# Editing a minibinder against an archaeal HTH domain protein

The target was an HTH cro/C1-type domain-containing protein from Archaea, possibly a single domain of it. Nothing was tested at the bench, so all structures and binding outcomes here are predictions.

Target sequence: MQMLCEKLAKFSIPAVRIAVSDTLYGNYKFSQETIASKLGVAQPAVYKYLRGKYSERVSMVTNFIKSNGIHEPIAKAIISGSDTLKVQEMIERLASSRKVSAYCNSLIKSGK

Starting design: MSPELERILLEFKRQFDEAFARGDMNKVGKILFRLGNYIEALSPKEKEELREIARANISPEDNFFEIVEELLSD

Here is the predicted structure of the unmutated complex.
């Protein structure tokens, strides 16, 4: 059980960051440098998030998040000027949320 | 558990089982999102009833009720 939660963090935290980055870059025209500052990550990480080349599992979790708009409150918090610590807490909370965790578990059960 | 709650839950299960068996994980995601929203709107009494039902029905051959229990967790 604890190992499953650790495996979920490998996919869900990056997936949330990717979904938020995609929205800030694509919809709000934030620079990659600004996105990195708002997320509290290194700029090379944002570059990697936006290149779209990541595992199928991360991609599927990202699509789950984006298609259902689950990340939008985080994007809004960033636009409203929330500090980096608050944003990081929101990301971690969403990545471990019931809906995201349930989707990740269903992917694992399906063999994907 | 009310007959309406049971009917709705069984329809979610039918849709989930079909999509999951086909490997349609986009459809599974849509079902899980709607189910999660439905569960969040339930009264505390209804949530506890659903939790008891999920625990009673979890089995290696079923994928749905474990997901329901996870959606009910605090």
């Amino acid at each position: 059980m604890q190992m499953l939660c650790e495996k979920l963090a490998k996919f869900s935290i990056p997936a949330v960051r990717i979904a938020v980055s995609d929205t800030l870059y694509g919809n709000y025209k934030f620079s990659q440098e600004t996105i990195a500052s708002k997320l509290g990550v290194a700029q090379p990480a944002v570059y990697k998030y936006l290149r779209g080349k990541y595992s199928e599992r991360v991609s599927m979790v990202t699509n789950f998040i984006k298609s259902n708009g689950i990340h939008e409150p985080i994007a809004k918090a960033i636009i409203s000027g929330s500090d980096t610590l608050k944003v990081q807490e929101m990301i971690e909370r969403l990545a471990s949320s019931r809906k995201v965790s349930a989707y990740c578990n269903s992917l694992i059960k399906s063999g994907k | 558990m009310s007959p309406e709650l049971e009917r709705i839950l069984l329809e979610f299960k039918r849709q989930f089982d079909e999509a999951f068996a086909r490997g349609d994980m986009n459809k599974v995601g849509k079902i899980l999102f709607r189910l999660g929203n439905y569960i969040e709107a339930l009264s505390p009494k209804e949530k506890e009833e659903l939790r008891e039902i999920a625990r009673a029905n979890i089995s290696p051959e079923d994928n749905f009720f474990e997901i329901v229990e996870e959606l009910l967790s605090d």

The 74-residue binder sat mainly against the target's last helical stretch, R98 to S110. From binder helix 2, M25 nestled among target M60, S106, L107, S110 and K112, while L32, F33, N37 and E40 lined the surface toward target K99. Binder helix 1 contributed F20, and helix 4 ran from target K109 to R98. Each trial edited the parent, meaning the best design so far.

Trial 1. M25I and E40Q changed helix 2, where M25 filled the site around target M60 and L107, and E40 formed a salt bridge with target K99. The pair was computed to be strongly unfavorable. I25 no longer reached target S106 or S110, and Q40 offered the lysine only a hydrogen bond. Shorter reach and lost charge pairing may both have mattered.

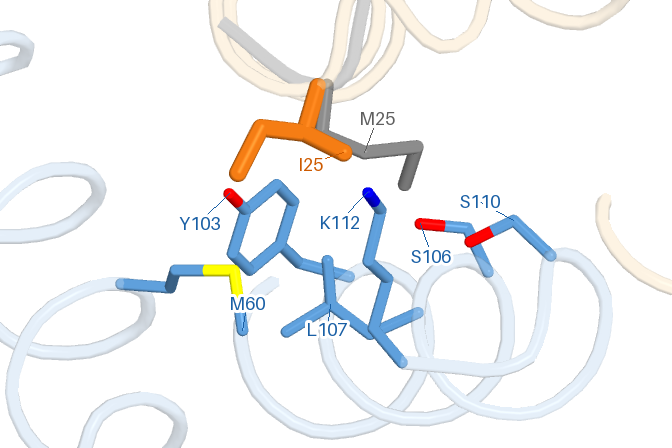
M25I beside target M60, S106, L107 and S110, with the old side chain gray, the new one orange and target residues blue. The close-ups each come from a single predicted structure, whose polar contacts are dashed; some don't hold up in repeat predictions, and the text doesn't count them.

Trial 2. F20V replaced the helix 1 ring lying against target S106, K109 and S110, while E70N shortened a helix 4 residue hydrogen-bonded to target S101 and N105. The calculation strongly disfavored them. V20 made no stable contact, and N70 only grazed target R98 and N105. Both were probably too short to span the gap.

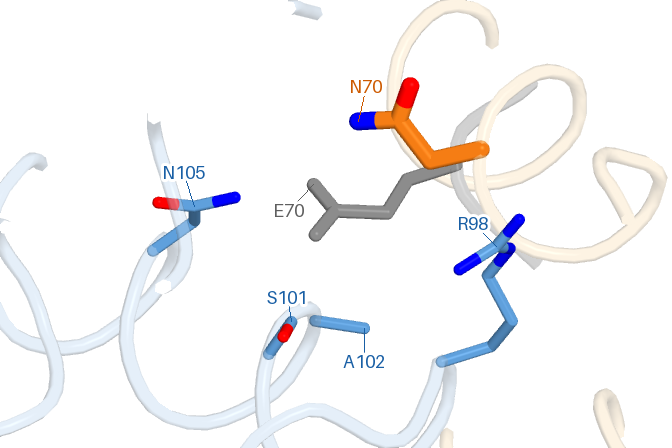
E70N with target R98, S101, A102 and N105.

Trial 3. F20H and E70Q altered the same ring beside target K109 and the same glutamate beside target S101. This combination was computed to be unfavorable. H20 preserved the packing and added a hydrogen bond to the backbone of target S106, but Q70 held only target N105. The new bond may not have repaid the contacts lost at target S101 and A102.

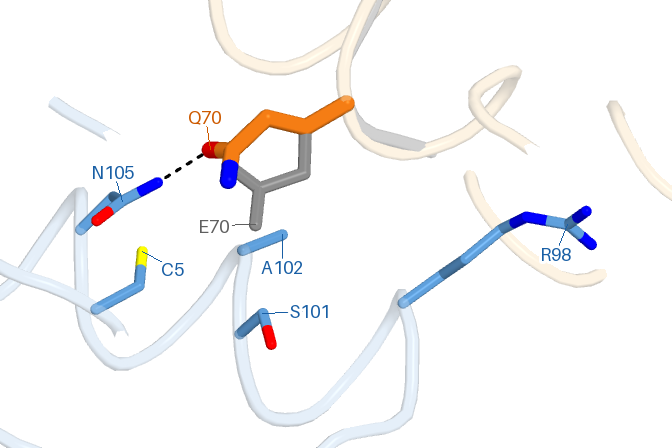
E70Q with target S101, A102 and N105.

Trial 4. F20M came with F33Q, which replaced a helix 2 ring resting on target N68, I70 and K99. The variant was heavily disfavored by the calculation. M20 retained its predecessor's partners. Q33 left target I70 and hydrogen-bonded to target K99, whose salt bridge with binder E40 disappeared. A polar amide plausibly covered this partly nonpolar patch less well.

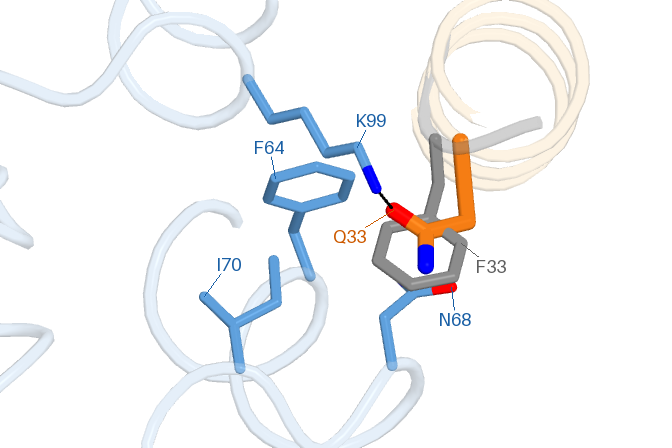
F33Q among target F64, N68, I70 and K99.

Trial 5. E61K reversed a loop charge with no stable target contact, and E70I removed the glutamate bonded to target S101 and N105. Together they were computed to be favorable, and the variant became the parent. K61 stayed off the target, while binder I70 packed against target S101, A102 and N105. Nonpolar packing may have avoided the cost of stripping water from a carboxylate, although the loop edit could also have contributed.

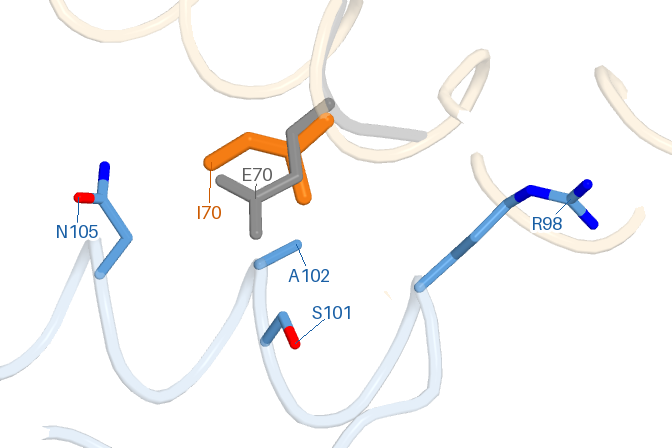
E70I beside target R98, S101, A102 and N105.

Trial 6. N37G removed a helix 2 side chain hydrogen-bonded to target K99, and L71G removed a helix 4 leucine covering target R98, K99 and A102. The calculation strongly disfavored the result. G37 scarcely reached the lysine, and G71 made just a backbone hydrogen bond to target R98. Besides giving up contacts, the flexible glycines may have loosened both helices.

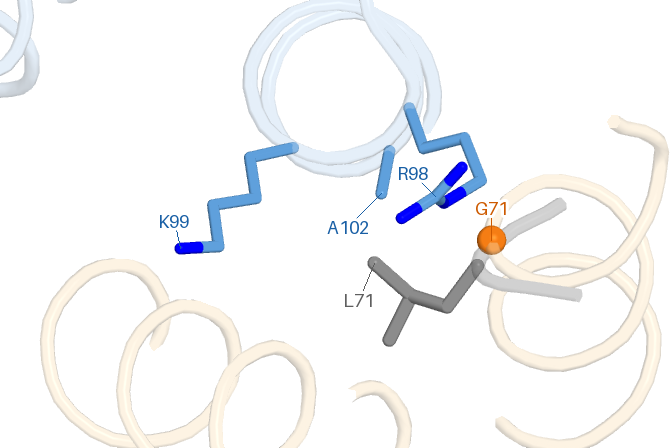
L71G with target R98, K99 and A102.

Trial 7. I70M and L71E changed the helix 4 neighbors that shared target A102. They were computed to be strongly unfavorable. M70 touched target S101 and N105 but missed the alanine. E71 kept target R98 and A102 but lost K99. Although binder D74 gained a salt bridge with target R98, putting a charge in the leucine's place was probably costly.

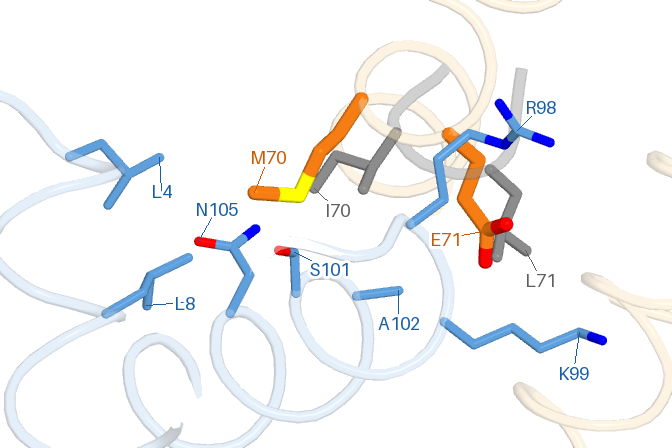
I70M and L71E with target R98, K99, S101, A102 and N105.

Trial 8. I70N replaced the isoleucine against target S101, A102 and N105, and D74Q changed the binder's last residue, which brushed target R98. The calculation disfavored this pair. N70 only skimmed target R98 and N105, and Q74 lightly touched target M1 and R98. Lost packing seemed the likeliest cause, though removing a negative charge near arginine may have added to it.

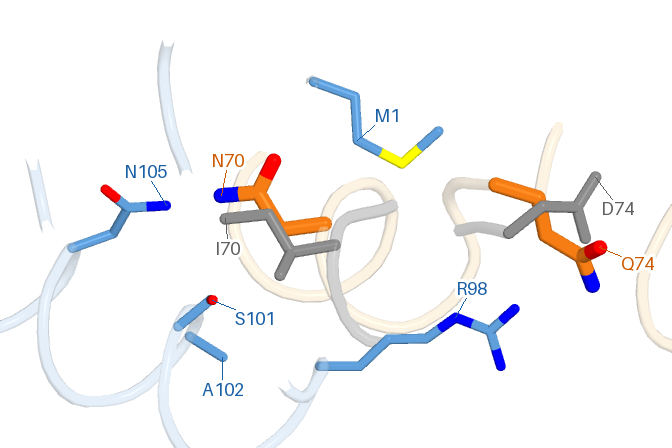
I70N and D74Q with target M1, R98, S101, A102 and N105.

Trial 9. G29T and F33W enlarged two helix 2 residues: G29 lightly touched target F64, N68 and Y103, and F33 lay on target N68, I70 and K99. The outcome was computed to be strongly unfavorable. The binder could not be placed reliably, leaving no new contacts to interpret. Either larger side chain might have obstructed the helix's approach.

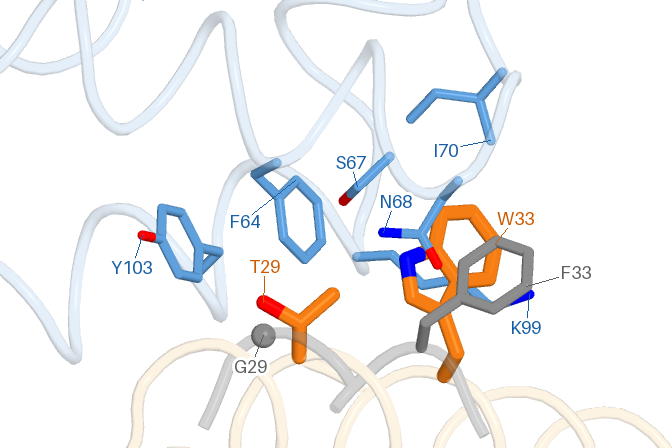
G29T and F33W with target F64, N68, I70, K99 and Y103.

Trial 10. G29N added an amide facing target F64 and Y103, while S73E changed a tail residue whose backbone bonded to target R98. These edits were strongly disfavored by the calculation. No dependable binding arrangement emerged. Crowding at binder position 29 was a plausible cause, since a glycine with little contact can still mark a place with no spare room.

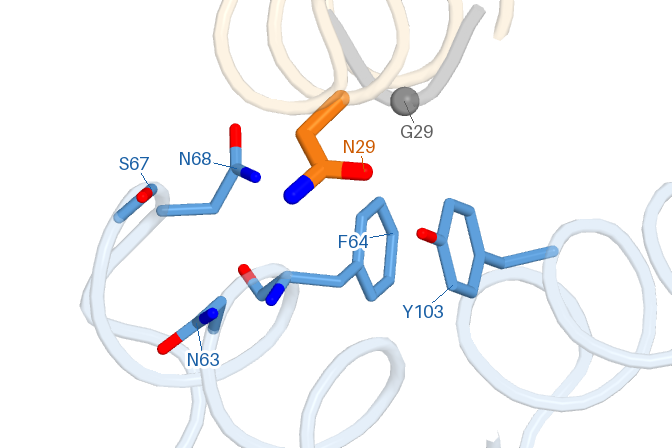
G29N near target F64, N68 and Y103.

Trial 11. N63P and I67A edited helix 4, where binder N63 touched target K109 and binder I67 touched target A102. The calculation favored the pair, and both were carried forward in the new parent. P63 kept the lysine contact, while A67 only brushed target A102 and S106. Binder F16 took over from F20 at target S106, binder E66 hydrogen-bonded to target N105, and binder I70 reached target R98. Proline may have steadied the helix's start and alanine allowed closer seating, but their effects were not separated.

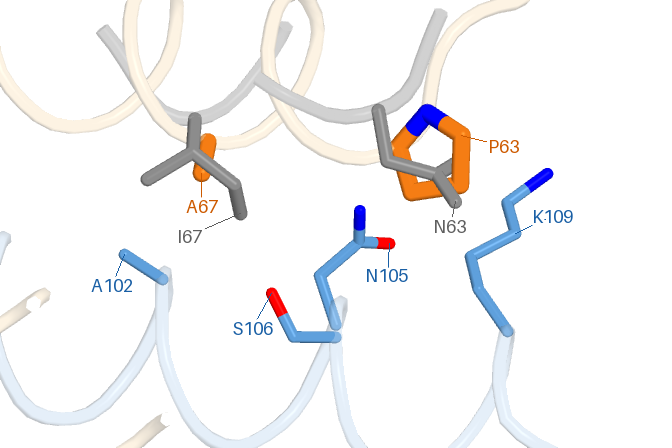
N63P and I67A with target A102, N105, S106 and K109.

Trial 12. F20W enlarged the ring against target K109 and S110, and A67R lengthened the alanine near target A102 and S106. They were computed to be unfavorable. W20 added target S106, and R67 hydrogen-bonded to target N105 and S106. However, binder F16, L32 and P63 lost contacts with target S106, Y103 and K109, respectively, suggesting that the added bulk displaced useful neighbors.

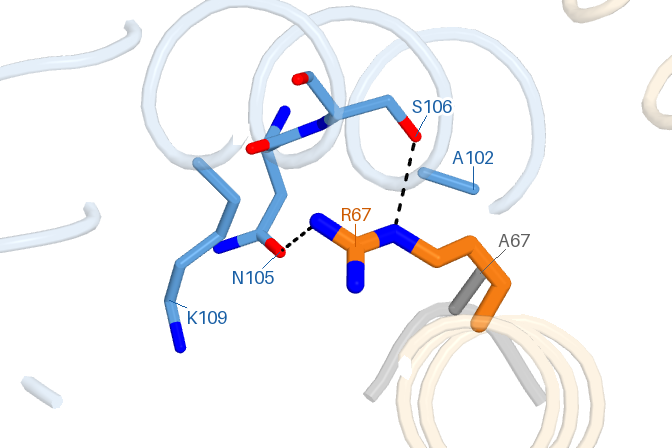
A67R with target A102, N105, S106 and K109.

Trial 13. N37S shortened the side chain bonded to target K99, and S73D changed the tail residue bonded to target R98. The pair was computed to be roughly neutral, so the parent stayed. S37 and D73 preserved both hydrogen bonds. Serine apparently could stand in for asparagine, while the tail's bond came from its backbone and needed no serine side chain.

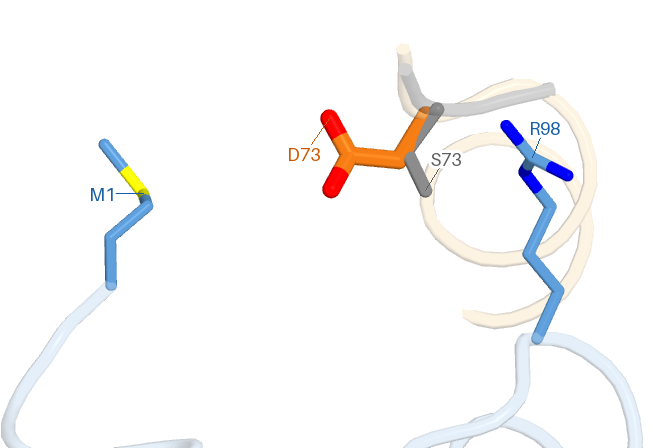
S73D near target M1 and R98.

Trial 14. G29M replaced the glycine near target F64 and Y103, and L71Q replaced the leucine on target R98, K99 and A102. The calculation heavily disfavored the variant and gave no trustworthy placement. This fitted the idea of limited room at binder position 29, although losing the leucine could also have hurt.

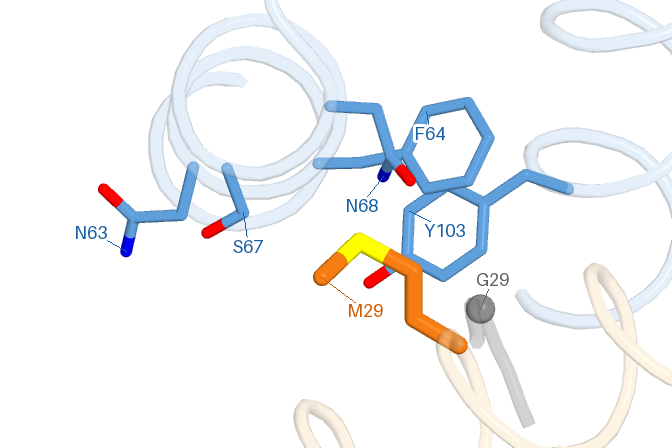
G29M near target F64, N68 and Y103.

Trial 15. A67L enlarged the alanine beside target A102 and S106, while L71K put a positive charge where leucine met target R98 and K99. The edits were computed to be strongly unfavorable. The binder shifted, neither new residue held a stable contact, and binder E66 lost its bond to target N105. Charge repulsion, crowding or both may have moved it.

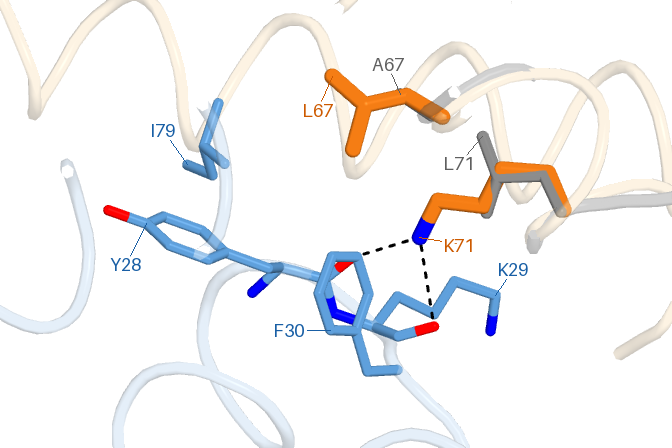
A67L and L71K, with the parent laid onto the variant's pose and target Y28, K29, F30 and I79 drawn.

Trial 16. L32Y changed the helix 2 leucine on target Y103, and S73P changed the tail serine bonded to target R98. The calculation strongly disfavored them. Y32 packed against target A102, Y103 and S106 and hydrogen-bonded to that serine, which binder F16 no longer touched. P73 only grazed target R98, though the backbones of binder I70 and L72 now bonded to it. Tyrosine may have crowded its neighbors while proline reshaped the tail.

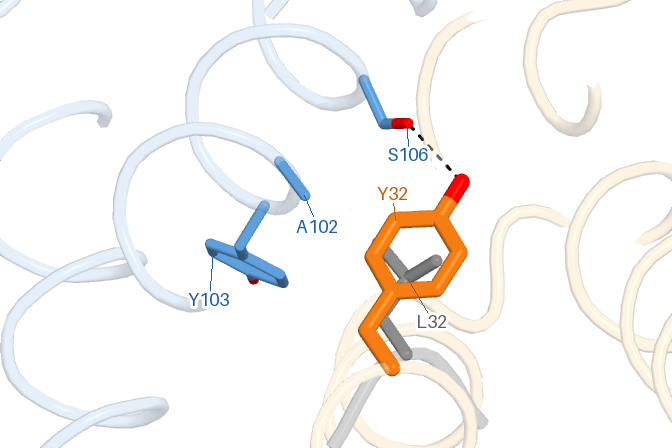
L32Y with target A102, Y103 and S106.

Trial 17. F16I removed the helix 1 ring on target S106, and N37A removed the amide bonded to target K99. This variant was computed to be unfavorable. I16 lost stable contact, A37 hardly met the lysine, and binder F20 traded target K109 and S110 for S106. Either the rearranged packing or the missing hydrogen bond could have been responsible.

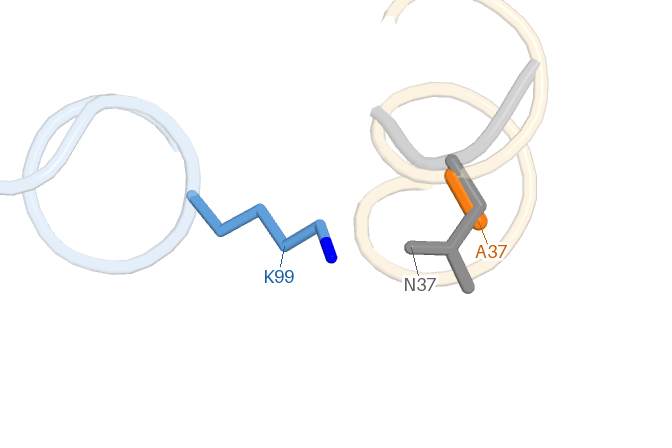
N37A beside target K99.

Trial 18. L32Y and N37Y placed tyrosines where helix 2 had packed against target Y103 and hydrogen-bonded to target K99. The pair was strongly disfavored by the calculation. Y32 again bonded to target S106, while Y37 merely leaned on the lysine. As in trial 16, binder F16 lost target S106 and binder M25 lost target S110, suggesting that the shared tyrosine disturbed the surrounding fit.

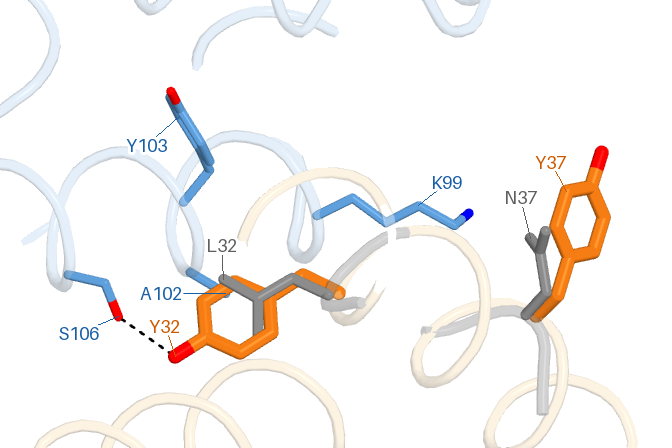
L32Y and N37Y with target K99, A102, Y103 and S106.

The best design came from trial 11 and carried E61K, N63P, I67A and E70I. It was computed to be far more favorable than the start, with a confidently predicted interface.

Final design: MSPELERILLEFKRQFDEAFARGDMNKVGKILFRLGNYIEALSPKEKEELREIARANISPKDPFFEAVEILLSD

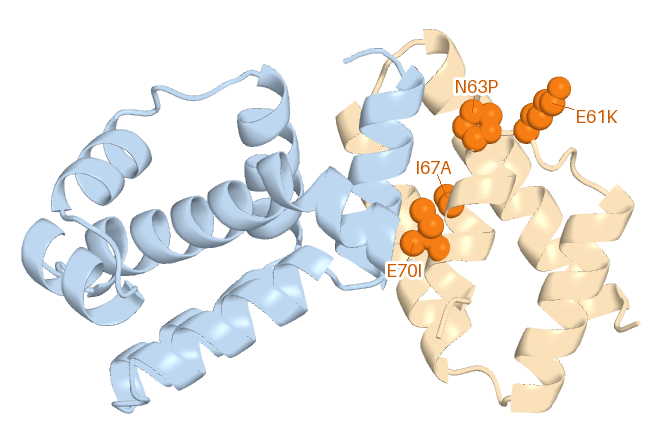
The final complex, with the target pale blue, the binder pale orange and side chains that differ from the start as orange spheres.

Against this target, the predictions favored broad nonpolar packing, though paired edits left each position's preference an inference. On the binder, this meant aromatic F16 and F20 over target S106, K109 and S110, a long M25 reaching target M60 and L107, L32 on target Y103, and F33 on target I70. Binder I70 and L71 supplied aliphatic cover from target R98 to N105, with the isoleucine also reaching target M1 and L4.

Around that packing, the predictions favored acidic binder E40 and E66 opposite target K99 and K109, and a small hydrogen-bonding residue, asparagine or serine, at binder position 37. Binder N26 bonded to target N63, and the tail's backbone to target R98. The preferred binder also had glycine at 29, proline at 63 and a small alanine at 67. The predictions argued against added bulk at binder positions 29, 32 and 67, amides at 70, replacement of F20, and glycine, polar or charged residues at 71, even when a substitution brought a new hydrogen bond.